Refining an antibody Fv against odorant-binding protein 28a

A methionine, its greasy side chain set in a helix rich in charged residues, marks this site on general odorant-binding protein 28a from Drosophila melanogaster.

Target sequence: FDEKEALAKLMESAESCMPEVGATDADLQEMVKKQPASTYAGKCLRACVMKNIGILDANGKLDTEAGHEKAKQYTGNDPAKLKIALEIGDTCAAITVPDDHCEAAEAYGTCFRGEAKKHGLL

Starting Fv: VH: QVQLVQSGAEVKKPGASVKVSCKASGYTDTDYYMHWVRQAPGQGLEWMGRIYIKKGLKKYAPRLQDRVTMTRDTSTSTVYMELSSLRSEDTAVYYCARLDFSGNFYWGQGTTVTVSS VL: DVVMTQSPLSLPVTLGQPASISCKSSQSLEDIFGYDNLNWFQQRPGQSPRRLIYEASKRDSGVPDRFSGSGSGTDFTLKISRVEAEDVGVYYCMQNLLFVFTFGQGTRLEIK

Every structure was computed, and every effect came from comparing predicted interfaces, with nothing measured. Binder residues are labelled heavy or light and numbered sequentially along each chain; unlabelled residues are the target's. The starting Fv, which had no reliable placement on the target, was the first baseline.

1. The first candidate had asparagine in place of heavy Tyr33 and serine in place of light Gln27, in CDR-H1 and CDR-L1. Neither old residue had assignable contacts. The predicted effect on binding was unfavorable. The placement stayed uncertain, leaving no structural explanation, and both swaps were dropped.

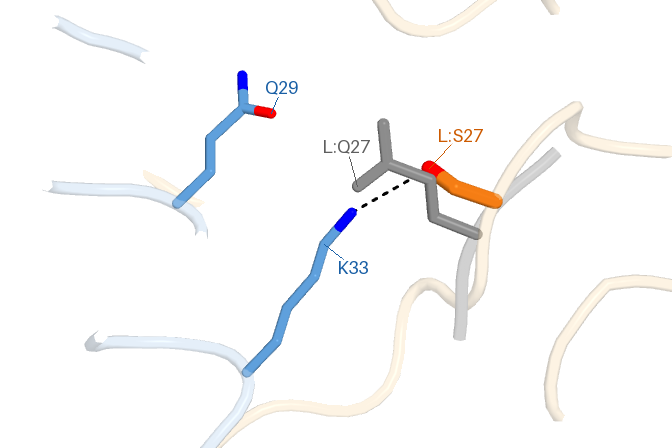
Serine in place of light Gln27 near target Gln29 and Lys33, with the old side chain gray, the new one orange and target residues blue. Throughout, dashed lines are the polar contacts of just the one model drawn; some don't hold up in repeat predictions, and the text doesn't count them.

2. Next came valine in place of light Glu30 in CDR-L1, with valine in place of light Leu98 and tyrosine in place of light Phe99 in CDR-L3. Their earlier contacts were likewise unknown. This candidate's predicted binding was stronger, and it became the baseline. A definite pose emerged: light Val98 lay against target Met11, Leu28, Gln29 and Val32, light Tyr99 met Met11, and light Val30 grazed Lys33. Covering that largely hydrophobic patch probably helped, though no swap was isolated.

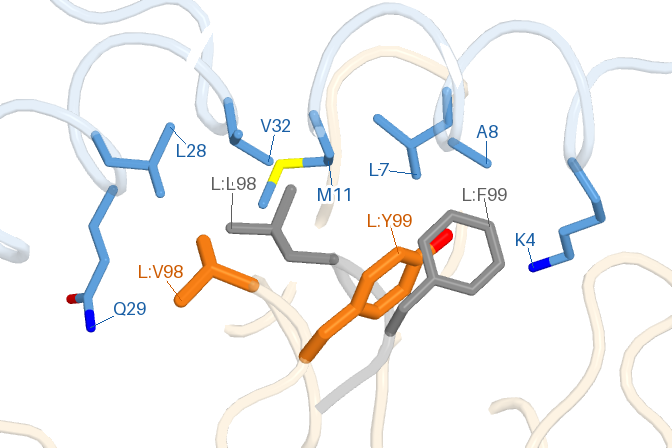
Valine in place of light Leu98 and tyrosine in place of light Phe99, with target Met11, Leu28, Gln29 and Val32.

3. Arginine went in place of light Tyr35, a CDR-L1 residue that touched and hydrogen-bonded to target Glu3, and leucine in place of light Tyr99, which touched Met11. With these introduced, we saw looser predicted binding, so the baseline stood. Light Arg35 formed a salt bridge with Glu3 and touched Lys4, and light Leu99 still reached Met11, but light Val98 lost Gln29. The new charge pair apparently could not make up for two aromatic rings.

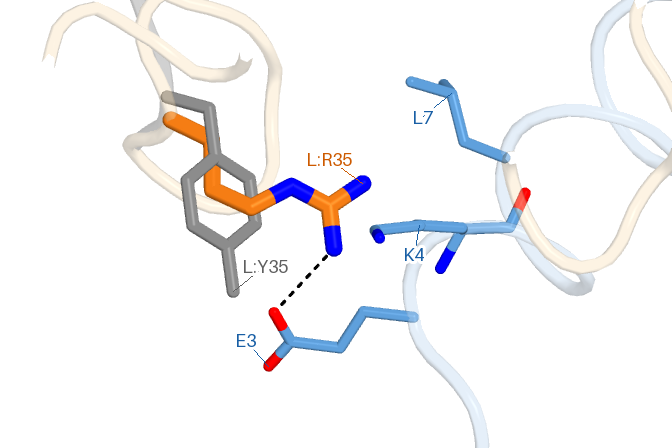
Arginine in place of light Tyr35, with target Glu3, Lys4 and Leu7.

4. The binder was altered by tyrosine in place of light Val30, which grazed target Lys33, and glutamine in place of light Ile32, which contacted Leu7, Val32 and Lys34 and made backbone hydrogen bonds to the latter two. Its modelled grip was greatly loosened, and neither swap stayed. No dependable pose remained. A polar amide may have suited that hydrophobic spot poorly, or the bulky tyrosine may have displaced the loop.

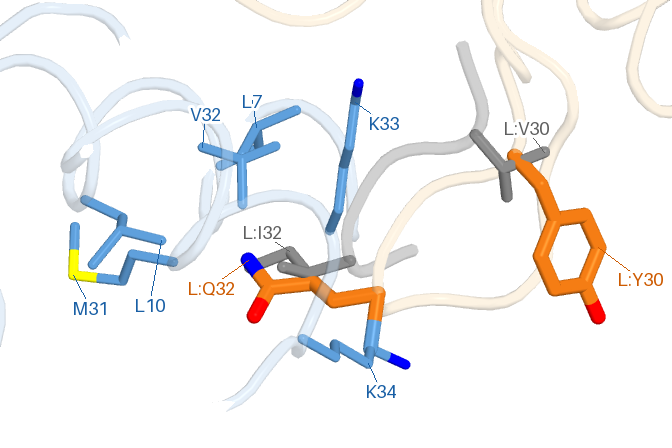
Glutamine in place of light Ile32 and tyrosine in place of light Val30, with target Leu7, Val32, Lys33 and Lys34.

5. This candidate put asparagine in place of heavy Lys55 in CDR-H2, lysine in place of light Tyr35 and methionine in place of light Tyr99. The old residues had, respectively, a salt bridge to target Glu12, a hydrogen bond to Glu3 and contact with Met11. Following the swaps, the predicted complex was far less stable, and they were discarded. The Fv no longer settled anywhere convincingly, perhaps because three footholds changed together.

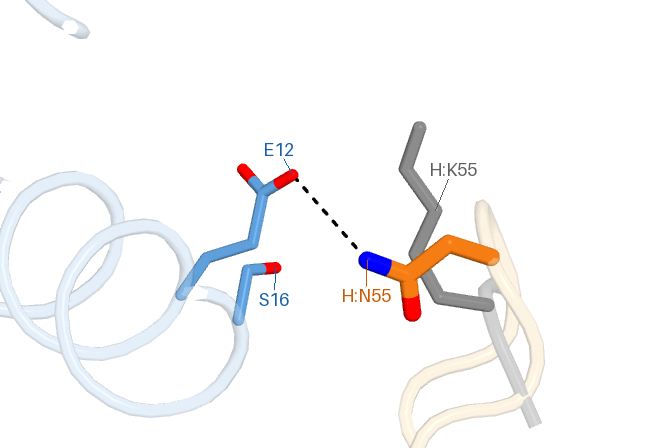
Asparagine in place of heavy Lys55, with target Glu12 and Ser16.

6. Lysine went in place of heavy Tyr33, which brushed target Met11 and Glu15; glutamate in place of light Val30, which brushed Lys33; and tyrosine in place of light Phe33, which rested on Glu3, Ala6 and Leu7. The predicted effect was negligible, and the baseline stayed. Heavy Lys33 found no lasting partner, light Glu30 still skimmed target Lys33, and light Tyr33 touched Phe1 and Glu3. Since restoring that glutamate seemed harmless, the earlier gain more likely came from CDR-L3.

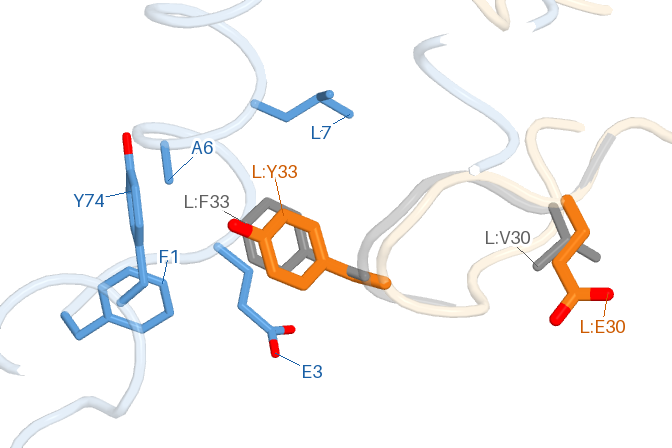
Tyrosine in place of light Phe33 and glutamate in place of light Val30, with target Phe1, Glu3, Ala6 and Leu7.

7. A single swap put phenylalanine in place of heavy Leu57, which leaned on target Glu15 from CDR-H2. This variant's computed binding was stronger than the baseline's, and it was carried forward. The ring covered both Glu15 and Ser16, while heavy Lys54 gained Glu12 and light Phe33 gained Phe1. A broad, flat side chain seemed to fit this helix surface better.

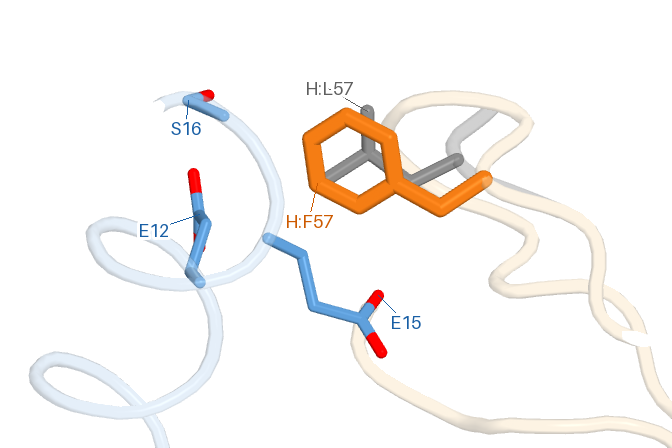
Phenylalanine in place of heavy Leu57, with target Glu12, Glu15 and Ser16.

8. Isoleucine went in place of heavy Phe57, which covered target Glu15 and Ser16, and asparagine in place of light Gln27, which hydrogen-bonded to Lys33. What we saw was much looser predicted binding, so both were rejected. The pose became uncertain. Losing the ring, shortening the amide's reach, or both could have been responsible.

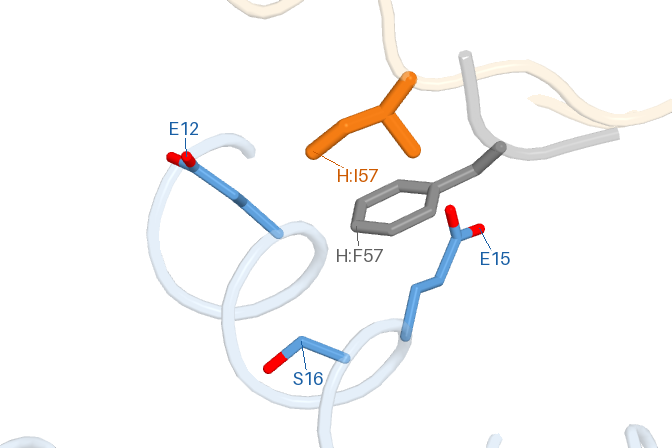
Isoleucine in place of heavy Phe57, with target Glu12, Glu15 and Ser16.

9. CDR-L1 was altered by isoleucine in place of light Asp31, which only skimmed target Leu7 and Val32, and methionine in place of light Ile32, which touched Lys34 and made backbone hydrogen bonds to Val32 and Lys34. The modelled grip tightened, giving a new baseline. Light Ile31 settled onto Leu7 and Val32. Light Met32 contacted Leu7, Leu10, Val32 and Lys34, keeping the backbone bond to Val32, and light Ser28 gained a backbone hydrogen bond to Lys33. Together the pair probably filled the hydrophobic space between the helices more completely.

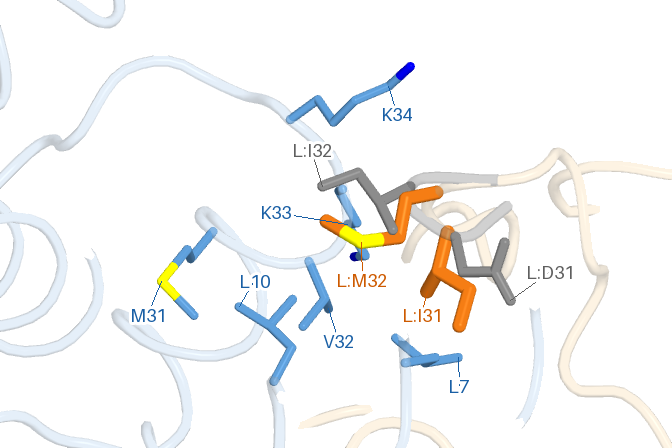
Methionine in place of light Ile32 and isoleucine in place of light Asp31, with target Leu7, Leu10, Val32 and Lys34.

10. Glutamate went in place of light Ile31, which contacted target Leu7 and Val32; aspartate in place of light Asn96, which had no regular partner; and phenylalanine in place of light Leu97, which touched Gln29 and Lys33. Following these swaps, the predicted complex was about equally stable, and the baseline was retained. Light Glu31 kept only Leu7, light Phe97 added Val32, and light Asp96 stayed unengaged. Packing gained at one position may have offset packing lost at another.

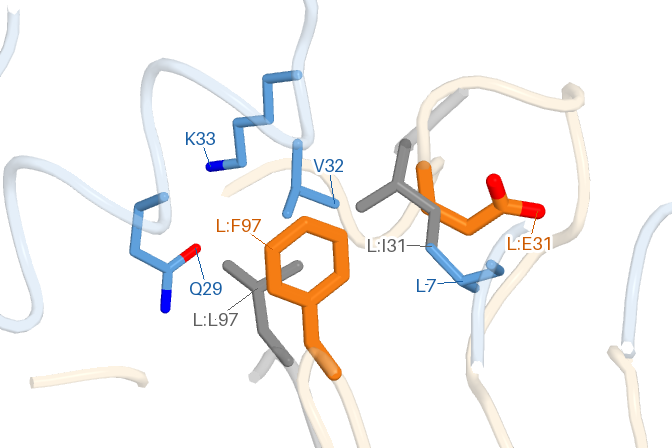
Phenylalanine in place of light Leu97 and glutamate in place of light Ile31, with target Leu7, Gln29, Val32 and Lys33.

11. Two reversions put leucine in place of heavy Phe57, which lay on target Glu15 and Ser16, and isoleucine in place of light Met32, which touched Leu7, Leu10, Val32 and Lys34. The predicted effect was strongly unfavorable, and neither was kept. Light Ile32 preserved those contacts, but heavy Leu57 shifted to Pro19, heavy Arg50 lost its salt bridge to Glu15, and heavy Tyr52 lost Glu12. The ring may have been holding CDR-H2 in register, although the light swap could also have contributed.

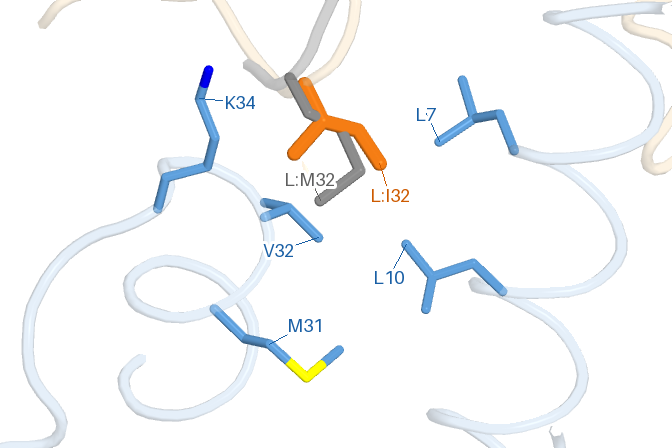
Isoleucine in place of light Met32, with target Leu7, Leu10, Val32 and Lys34.

12. This candidate had arginine in place of heavy Asp31, which lacked a consistent contact, and valine in place of heavy Phe101, which touched target Ala8 from CDR-H3. Its predicted binding was stronger than the baseline's, and both swaps were adopted. Heavy Arg31 formed a salt bridge with Glu5, heavy Val101 kept Ala8, and heavy Phe57 extended to Glu12. Reversing a negative charge beside an acidic helix plausibly helped, but its share could not be separated from the valine's.

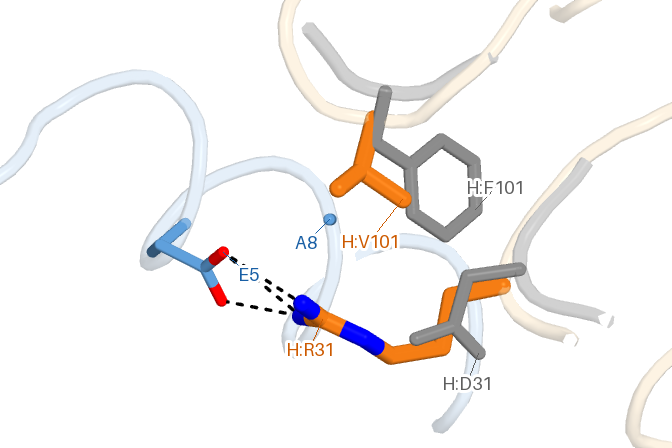
Valine in place of heavy Phe101 and arginine in place of heavy Asp31, with target Glu5 and Ala8.

13. Histidine went in place of heavy Phe57, which covered target Glu12, Glu15 and Ser16; tyrosine in place of light Met32, which contacted Leu7, Leu10, Val32 and Lys34; and isoleucine in place of light Phe33, which touched Phe1, Glu3 and Ala6. We then saw far looser predicted binding, and the baseline held. Heavy His57 kept its neighbors and added a hydrogen bond to Ser16, but light Tyr32 missed both leucines and light Ile33 kept only Glu3. Hydrogen bonds elsewhere to Glu3, Glu15 and Lys33 vanished. Those losses likely outweighed the polar gains.

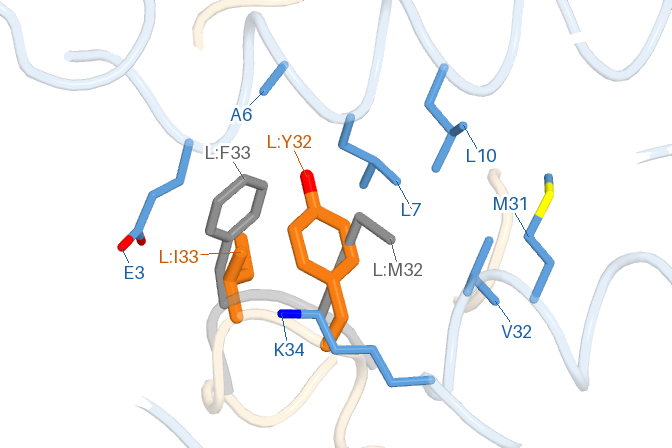
Tyrosine in place of light Met32 and isoleucine in place of light Phe33, with target Glu3, Leu7, Leu10 and Val32.

14. The binder was altered by asparagine in place of heavy Thr28, isoleucine in place of heavy Lys58 and methionine in place of light Asn37, all loop residues without persistent target contacts. Its computed grip tightened, and the swaps were kept. The new residues did not engage the target either, so contacts did not explain the gain.

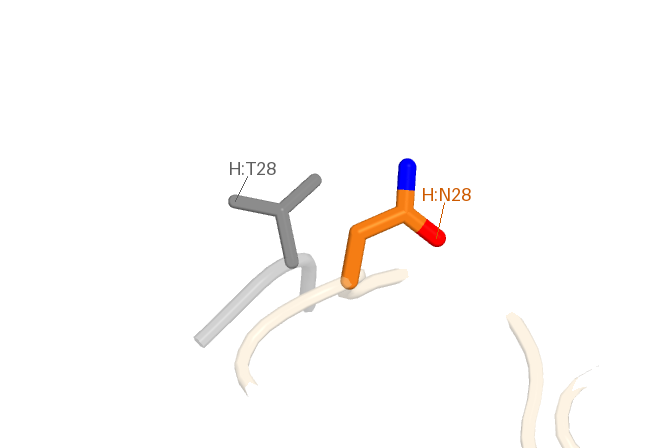
Asparagine in place of heavy Thr28, with no target residue near enough to draw.

That last candidate was the best overall, with far better predicted binding than the start and a confidently modelled interface. It combined the swaps of candidates 2, 7, 9, 12 and 14.

Final Fv: VH: QVQLVQSGAEVKKPGASVKVSCKASGYNDTRYYMHWVRQAPGQGLEWMGRIYIKKGFIKYAPRLQDRVTMTRDTSTSTVYMELSSLRSEDTAVYYCARLDVSGNFYWGQGTTVTVSS VL: DVVMTQSPLSLPVTLGQPASISCKSSQSLVIMFGYDMLNWFQQRPGQSPRRLIYEASKRDSGVPDRFSGSGSGTDFTLKISRVEAEDVGVYYCMQNLVYVFTFGQGTRLEIK

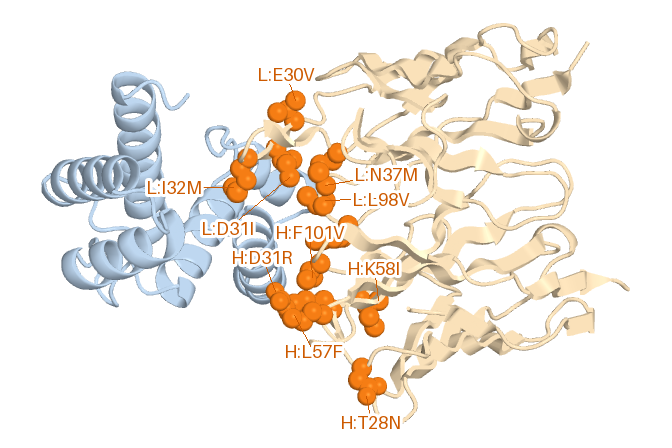
The whole final complex, with the target pale blue, the binder pale orange and side chains that differ from the start as orange spheres.

The predictions favored nonpolar cover for target Leu7, Leu10, Met11, Leu28 and Val32, supplied by light Ile31, the flexible light Met32, the compact light Val98 and the aromatic light Tyr99, along with a backbone hydrogen bond to Val32. At the edges, they favored aromatic light Phe33 and light Tyr35 near Glu3, and light Gln27 reaching Lys33.

Along the acidic helix, they favored positive charges and hydrogen-bond donors: heavy Arg31 for Glu5, heavy Lys54 and heavy Tyr52 for Glu12, and heavy Arg50 and heavy Tyr33 for Glu15. Heavy Phe57, lying across that helix, was the only gain isolated by a single swap. Changes to avoid, judging from combined swaps, were replacing that ring, putting glutamine or tyrosine at light position 32, and giving up the tyrosines at light positions 35 and 99.